What Makes a Nanobody Fit a Spiroplasma Leucine-Rich Repeat Protein?

The target is a BspA family leucine-rich repeat surface protein from an unclassified Spiroplasma, possibly one domain of it: MSKTNVYQKIVLKRVAIPDLSKWNVEKVIDMRSMFAGAEKFNQDLSDWDTSNVKDMNFMFYDAKKFNQDLSVWKVEKVIEYIDFFWNSGVTDIKKMPKFNN
The starting binder is a nanobody, numbered here sequentially along its chain: QVQLQESGGGLVQAGGSLRLSCAASERTLSKYAIGWFRQAPGREREFLAQINWSYGLTYYAESVKDRTTISRDNAKNTVYLEMNNLNADDTGIYFCAARDPRGISTPDDYDYWGQGTQVTVSS

Predicted structure:
């Protein structure tokens, strides 16, 4: 990825990662690469309102410790989810958001 | 079906370089992640590098990242693996593989595999 993602910006500006579970993401359309390479990140984001998101490509790409159940996410509008959990801590496909194929 | 064909193997002197090609004849590779692997005699198949075609995102095994480059050529529908400073431990059969990048990826998740090309490094 050629862009600095949201997680990397947070790490660069802060000593400690804030509780992201409380963020209001209901208007977000593009979550591409948001946590790509986030090697230590493992917060529970199941309460996020993802219903307007269209792009989740590489969202947890190489997020080695991430292991949360995101199967409850509303992903009806997501059309791009390439390598969503690649090389992450998630090994159970049942934790995958129920993407449309 | 994606049918993959490796080429560019052969005998290489220690300290030399290899440049392998992976091409598909009937389907564009643009929908896939393409990986390179190798298997030395008596050893398990080893992941070397991966590229997500559409986005150009590369990933390298730590053991080879300092001397390895994976790249793509859209016009030729081809992925390349270049590796420098070869030694005897680099001898083996090199495979390219393609996978649908919409699942959880492990080495067992690659869907299509080439037949392999032999690389032999002489001292």
């Amino acid at each position: 990825m050629s862009k600095t993602n949201v997680y990397q910006k947070i790490v660069l500006k802060r000593v400690a990662i804030p509780d992201l579970s409380k963020w209001n993401v209901e208007k977000v359309i593009d979550m591409r690469s948001m946590f790509a390479g986030a090697e230590k990140f493992n917060q529970d984001l199941s309460d996020w309102d993802t219903s307007n998101v269209k792009d989740m490509n590489f969202m947890f790409y190489d997020a080695k410790k991430f292991n949360q159940d995101l199967s409850v996410w509303k992903v009806e509008k997501v059309i791009e989810y390439i390598d969503f959990f690649w090389n992450s801590g998630v090994t159970d496909i049942k934790k995958m958001p129920k993407f449309n194929n | 079906q994606v049918q993959l064909q490796e080429s560019g193997g052969g005998l290489v002197q220690a300290g030399g370089s290899l440049r392998l090609s992976c091409a598909a004849s009937e389907r564009t590779l643009s929908k896939y992640a393409i990986g390179w692997f190798r298997q030395a005699p008596g050893r398990e198949r080893e992941f070397l590098a991966q590229i997500n075609w559409s986005y150009g995102l590369t990933y390298y095994a730590e053991s080879v990242k300092d001397r390895t480059t994976i790249s793509r050529d859209n016009a030729k529908n081809t992925v390349y693996l270049e590796m420098n400073n070869l030694n005897a431990d680099d001898t083996g059969i090199y495979f390219c593989a393609a996978r649908d990048p919409r699942g959880i990826s492990t080495p067992d998740d690659y869907d299509y595999w080439g037949q392999g090309t032999q690389v032999t490094v002489s001292s």

Every structure and every verdict below comes from computation, with predicted interface scores standing in for measured binding.

What is the predicted effect on binding of glycine in place of Arg102, Ile104 and Thr106, all in the nanobody's CDR3 loop? Binding suffers badly, and the starting design stays the reference. There, binder Arg102 lies against target Tyr81 and Ile82, and binder Ile104 nestles among target Thr91, Ile93 and Met96, while Thr106 has no steady contact. The model settles on no reliable pose for the variant, so its new contacts are unknown. A likely reason is that glycine has no side chain with which to cover these target residues.

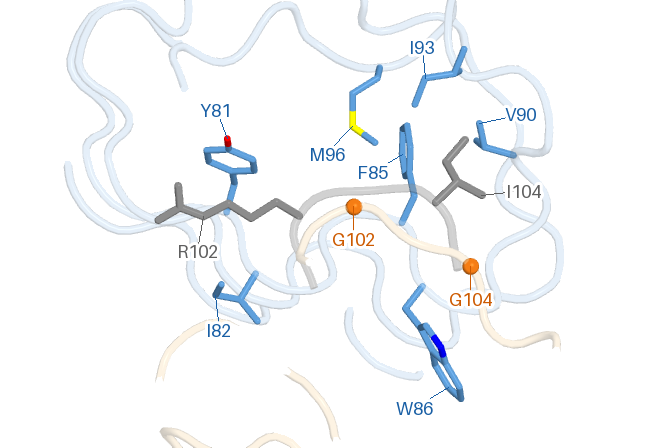
Close-up of glycine in place of Ile104 and Arg102, laid onto the earlier design's pose, with the old side chains gray, the new ones orange and target residues including Tyr81, Ile82, Ile93 and Met96 blue. Here and below, any dashes link polar atoms that lie close in one sampled model; the text follows the consensus of the predictions, so the two can differ.

How is the predicted favourability of binding affected by tyrosine in place of Pro101 and valine in place of Arg102, again in CDR3? It goes down, and the reference is kept. In the reference, binder Pro101 touches target Ile82 and shares a backbone-to-backbone hydrogen bond with target Asp83, next to Arg102's contacts with Tyr81 and Ile82. The variant's pose is too uncertain to read. Tyrosine is much bulkier than proline, which may disturb this close approach, but the two replacements can't be separated.

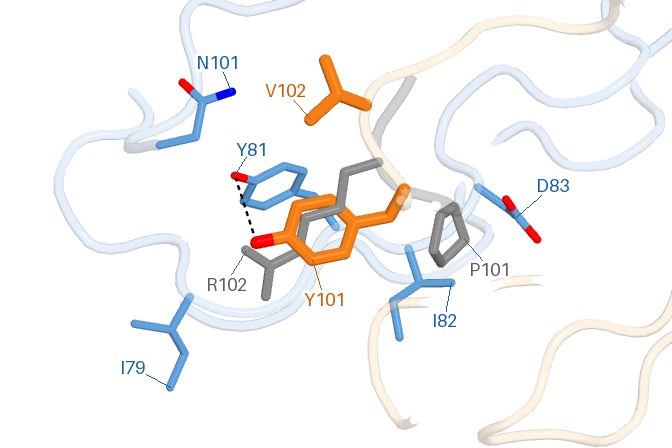
Close-up of tyrosine in place of Pro101 and valine in place of Arg102, with target residues including Tyr81, Ile82 and Asp83.

Is the design with valine in place of Tyr55 (CDR2) and threonine in place of Ser105 (CDR3) predicted to be a stronger or weaker binder than the reference? Neither; it comes out about level, and the reference stays. Binder Tyr55 had a hydrogen bond to target Asn57 and contacts with Phe58 and Ile82; Val55 keeps only Phe58. Binder Ser105 gives up its hydrogen bond to target Trp86, while Thr105 touches Phe85 and pairs backbone to backbone with Asn87. The new contacts may offset the lost ones.

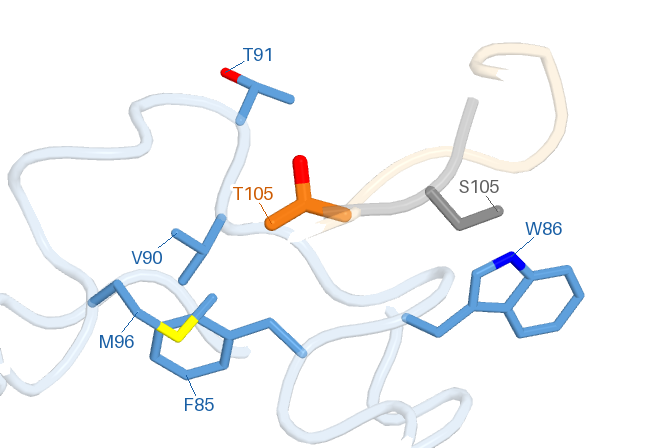
Close-up of threonine in place of Ser105, with target residues including Phe85, Trp86 and Thr91.

What does the prediction say about serine in place of Asn52, isoleucine in place of Leu57 and phenylalanine in place of Tyr59, all in CDR2? Binding suffers, so the reference is unchanged. Binder Asn52 touches target Phe58 and hydrogen-bonds to Asp83, Leu57 covers Met1, Phe58 and Tyr61, and Tyr59 lies on Asp62 and Trp86 with a hydrogen bond to Asn87. No dependable pose shows what replaces these contacts. Phenylalanine lacks tyrosine's hydroxyl, so lost polar contact is one possible reason among three changes.

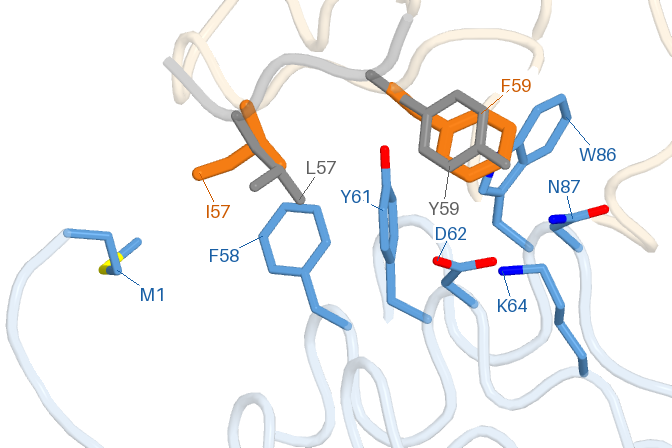
Close-up of phenylalanine in place of Tyr59 and isoleucine in place of Leu57, with target residues including Phe58, Tyr61, Asp62 and Trp86.

How is predicted binding affected by serine in place of Thr106 and arginine in place of Pro107, towards the end of CDR3? It becomes more favourable, and this design is the new reference. Neither original residue had a steady contact. Now binder Arg107 lies against target Trp86 and its backbone hydrogen-bonds to Asn87, whereas Ser106 only grazes those two residues. Arginine's long side chain can reach an aromatic surface that proline's cannot, a plausible source of the gain, though the pair was changed together.

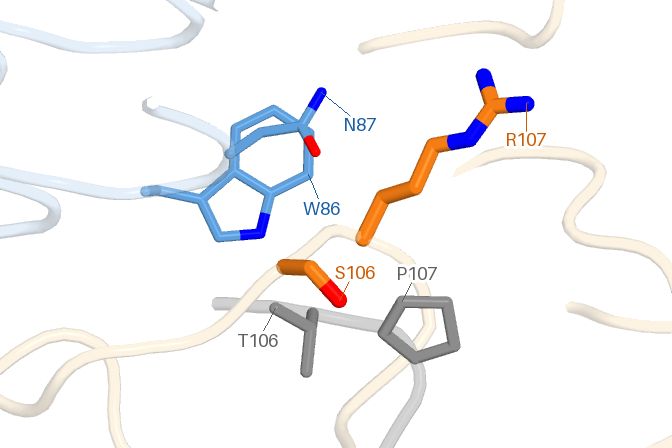
Close-up of arginine in place of Pro107 and serine in place of Thr106, with the old binder laid onto the new pose and target residues Trp86 and Asn87.

Is the design with asparagine in place of Tyr55 and arginine in place of Tyr59, both in CDR2, a stronger or weaker predicted binder? Much weaker; the reference holds. Its Tyr55 hydrogen-bonds to target Asn57 and Glu80 and covers Phe58 and Ile82, while Tyr59 meets Tyr61, Asp62 and Trp86. The variant has no trustworthy pose. Both replacements remove an aromatic ring from a surface rich in aromatic residues, which probably costs contact.

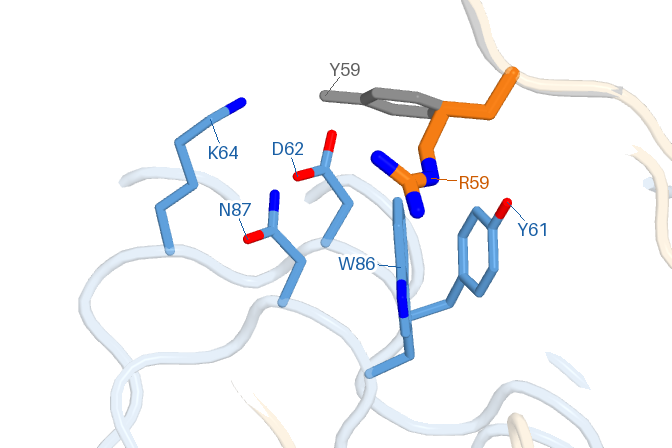
Close-up of arginine in place of Tyr59, laid onto the earlier design's pose, with target residues including Tyr61, Asp62 and Trp86.

What is the expected effect of asparagine in place of both Tyr55 (CDR2) and Arg99 (CDR3)? Binding is predicted to suffer severely, and the reference remains. Binder Arg99 forms a salt bridge with target Asp83 and lies against Trp86; Tyr55 has the contacts just described. The new pose can't be read with confidence. Asparagine is uncharged, so it cannot replace the salt bridge, but the loss of Tyr55 may matter as well.

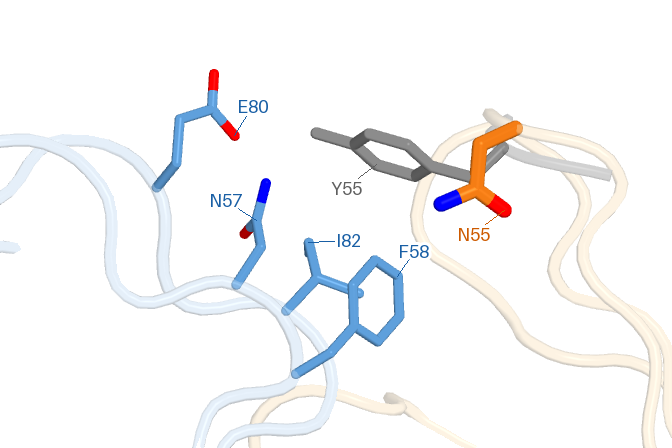
Close-up of asparagine in place of Tyr55, laid onto the earlier design's pose, with target residues Asn57, Phe58, Glu80 and Ile82.

How does predicted binding respond to arginine in place of Leu57 (CDR2) and alanine in place of Ser106 (CDR3)? It is essentially unaffected, and the reference is not replaced. Binder Arg57 loses Leu57's contact with target Met1 but still covers Phe58 and Tyr61, and adds a hydrogen bond to Ser33. Position 106 grazes the target either way. Arginine's long side chain seems able to stand in for leucine here.

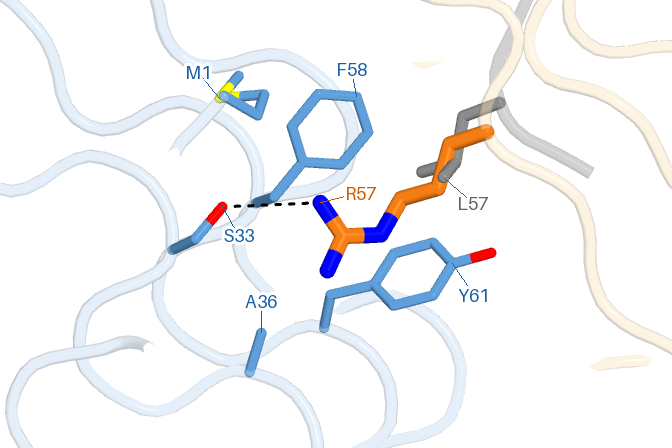
Close-up of arginine in place of Leu57, with target residues including Met1, Ser33, Phe58 and Tyr61.

Is the design with aspartate in place of Ser30 (CDR1) and threonine in place of Pro101 (CDR3) predicted to bind more strongly or more weakly? Far more strongly, and it becomes the reference. Binder Thr101 keeps proline's contact with target Ile82 and the backbone pairing with Asp83, and also touches Asp83 with its side chain. Asp30 merely skims Ile82. Several contacts made by Tyr55 and Tyr59 disappear, so the contacts don't fully explain so large a gain; a small, polar side chain beside Asp83 may help.

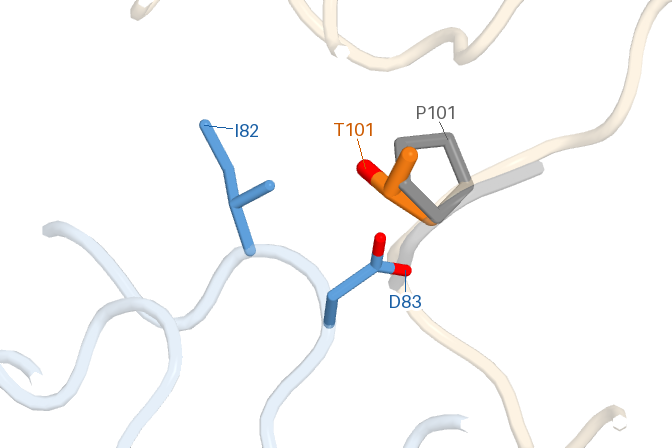
Close-up of threonine in place of Pro101, with target residues Ile82 and Asp83.

What is the predicted effect of isoleucine in place of Ser54 (CDR2) and arginine in place of Thr101 (CDR3)? Binding suffers heavily, leaving the reference as it was. Binder Arg101 retains the contact with target Ile82 and the backbone bond to Asp83, but not the side-chain contact with Asp83. Ile54 loses Ser54's faint touch on Ile82, and binder Asn52 comes away from Phe58. These modest losses don't account for the size of the drop.

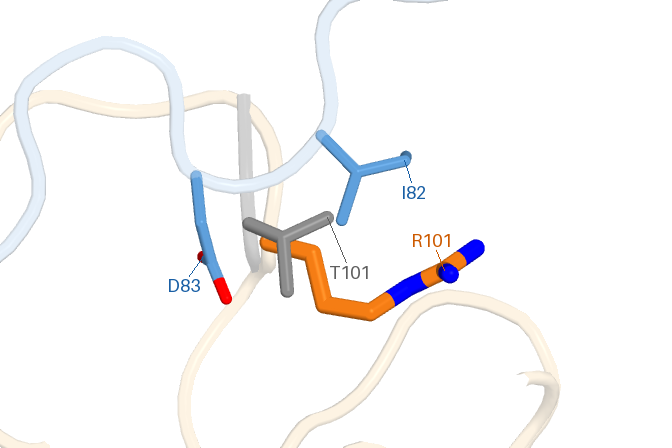
Close-up of arginine in place of Thr101, with target residues Ile82 and Asp83.

How is the computed favourability of binding changed by glycine in place of Ser54 and aspartate in place of Tyr59, both in CDR2? It goes down, and the reference stands. Binder Tyr59 lay on target Asp62 and Trp86; Asp59 instead hydrogen-bonds to Tyr61 and sits close to Asp62. Two negative charges side by side should repel, and the contact with Trp86 is gone. Gly54 loses only a marginal touch.

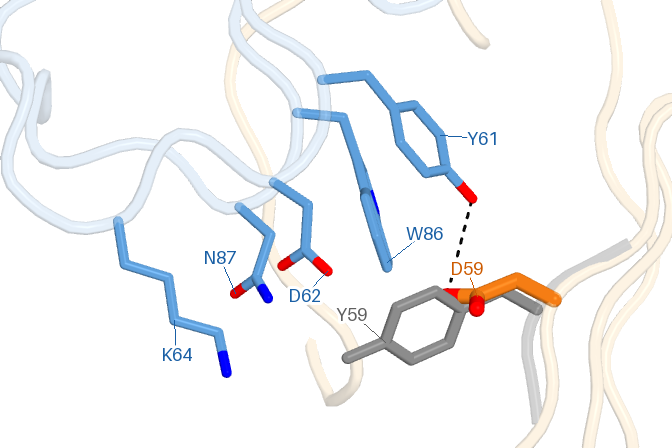
Close-up of aspartate in place of Tyr59, with target residues including Tyr61, Asp62 and Trp86.

Is the design with asparagine in place of Lys31 (CDR1) and threonine in place of Ser106 (CDR3) a stronger or weaker predicted binder than the reference? About equal, so the reference is retained. Binder Lys31 had a salt bridge with target Glu80, while Asn31 only brushes Ile82. Thr106 gains a hydrogen bond from its backbone to Trp86. The lost salt bridge was perhaps worth little, or the new bond makes up for it.

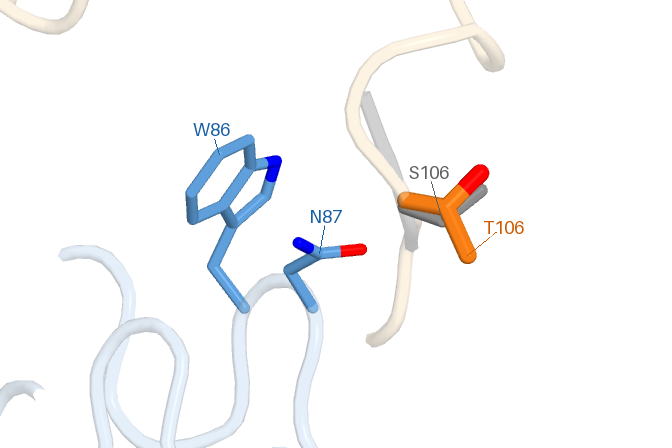
Close-up of threonine in place of Ser106, with target residues Trp86 and Asn87.

What happens to predicted binding with valine in place of Ile34 (CDR1) and threonine in place of Ser106 (CDR3)? It is practically unaltered, and the reference stays put. Position 34 has no steady contact with the target before or after, and position 106 grazes target Trp86 and Asn87 in both designs. Each replacement keeps much the same chemistry, which fits the flat result.

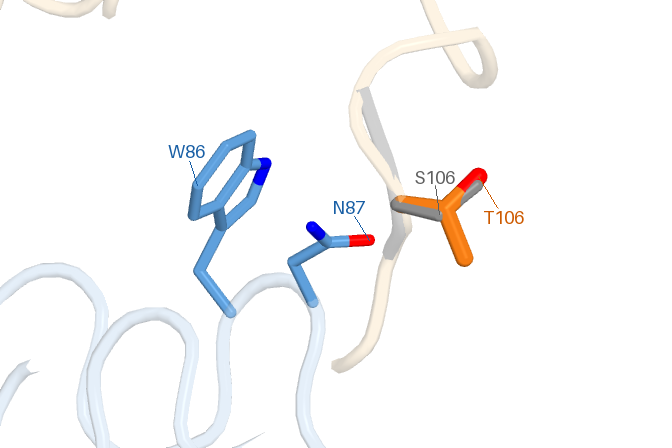
Close-up of threonine in place of Ser106, with target residues Trp86 and Asn87.

How does predicted binding fare with glutamate in place of Leu57 and lysine in place of Tyr59 (both CDR2), plus threonine in place of Ser105 (CDR3)? It falls sharply, and the reference is kept. Binder Lys59 forms a salt bridge with target Asp62 but gives up Trp86, and Glu57 keeps Phe58 but loses Tyr61. Position 105 holds its backbone pairing with Asn87. The new salt bridge apparently doesn't repay the lost aromatic contact.

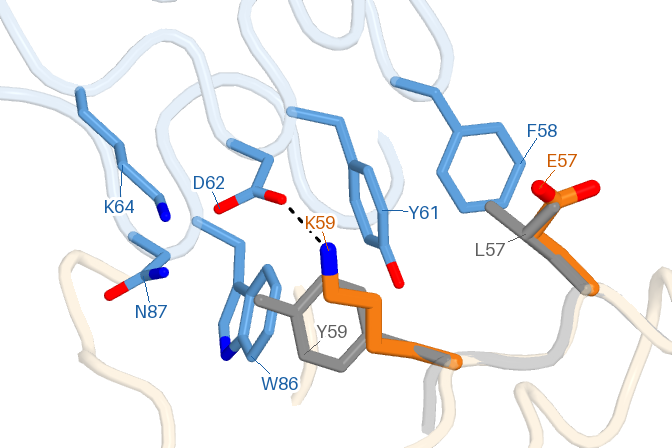
Close-up of lysine in place of Tyr59 and glutamate in place of Leu57, with target residues including Phe58, Tyr61, Asp62 and Trp86.

Is the design with leucine in place of Asn52 (CDR2), and proline in place of Thr101 and glutamate in place of Ile104 (both CDR3), predicted to be stronger or weaker? Much weaker, so the reference survives. Binder Ile104 was surrounded by target Phe85, Val90, Thr91, Ile93 and Met96; Glu104 barely reaches Trp86. A charged side chain is a poor match for that mostly hydrophobic pocket. Pro101 also loses the side-chain contact with Asp83, while Leu52 gains one, so the blame can't be assigned to a single change.

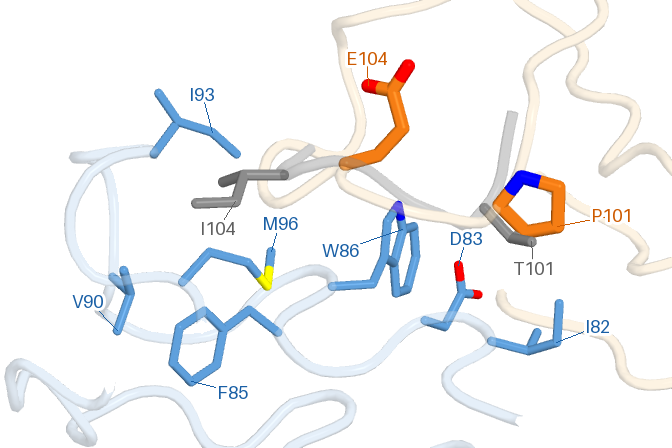
Close-up of glutamate in place of Ile104 and proline in place of Thr101, with target residues including Ile82, Asp83, Phe85, Ile93 and Met96.

What is the modelled effect of histidine in place of Tyr59 (CDR2) and tyrosine in place of Thr101 (CDR3)? Binding suffers greatly, and the reference doesn't change. Binder His59 still touches target Trp86 but exchanges Asp62 for Tyr61. Tyr101 keeps Ile82 and the backbone bond to Asp83, yet drops the side-chain contact with Asp83. Tyrosine's bulk may be unwelcome at 101, though the surviving contacts leave much of the fall unexplained.

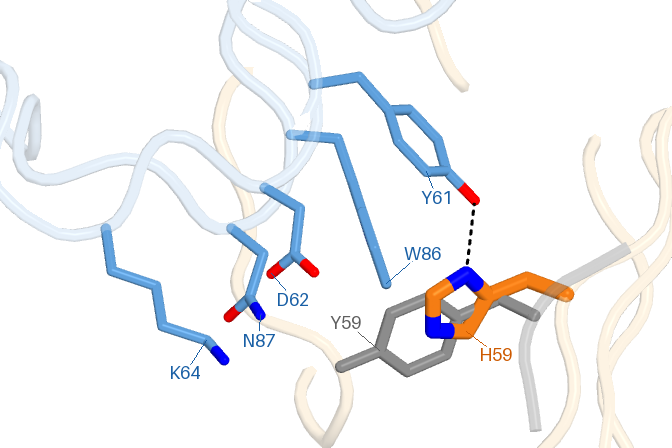
Close-up of histidine in place of Tyr59, with target residues including Tyr61, Asp62 and Trp86.

How is predicted binding affected by asparagine in place of Lys31 (CDR1), with threonine in place of Asn52 and lysine in place of Ser54 (both CDR2)? It improves, and this design becomes the reference. Binder Lys54 covers target Glu80 and Ile82 and forms a salt bridge with Glu80, taking over the partner Lys31 gives up. Thr52 keeps the contact with Phe58, and binder Tyr55 now reaches Glu80 too. Opposite charges meeting at Glu80 probably help, although the three replacements aren't tested apart.

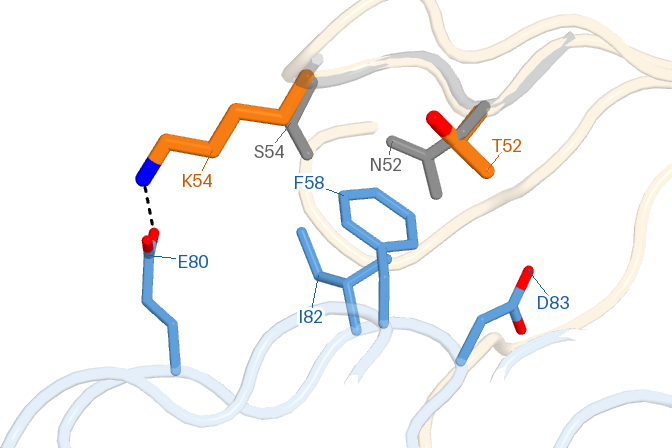
Close-up of threonine in place of Asn52 and lysine in place of Ser54, with target residues Phe58, Glu80, Ile82 and Asp83.

That last design is the best overall, predicted to bind far more strongly than the starting one: QVQLQESGGGLVQAGGSLRLSCAASERTLDNYAIGWFRQAPGREREFLAQITWKYGLTYYAESVKDRTTISRDNAKNTVYLEMNNLNADDTGIYFCAARDTRGISSRDDYDYWGQGTQVTVSS

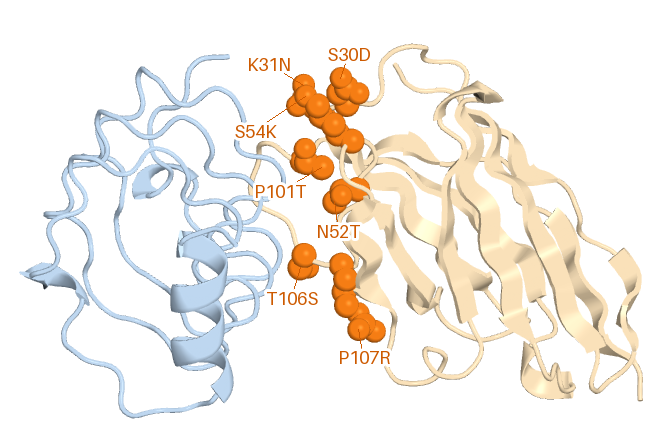
The whole final complex, with the target pale blue, the binder pale orange and the side chains that differ from the start shown as orange spheres.

What does this target want from a binder? The predictions favor aromatic and hydrophobic side chains over its greasy patches, with charges placed opposite its acids. At binder position 104, isoleucine suits the pocket around target Phe85, Ile93 and Met96; the designs with glycine or glutamate there both fall far behind. At 59, tyrosine against Trp86 is the safest choice, since phenylalanine, arginine, aspartate, lysine and histidine all appear in weaker designs, though never alone. At 57, leucine or arginine can cover Phe58 and Tyr61, while glutamate looks risky. Tyrosine at 55 is sensible; valine is tolerated in one pairing, but asparagine appears only in poor designs.

For charge, arginine at 99 faces Asp83, and lysine at 54 faces Glu80. At 101, small, polar threonine is favored beside Asp83 over proline, tyrosine or arginine, again with other changes present. Arginine at 107 is a promising partner for Trp86, whereas position 106 accepts serine, threonine or alanine with little change. Things to avoid are an acid near Asp62, a charge in the pocket at 104, and trading an aromatic contact for a salt bridge alone.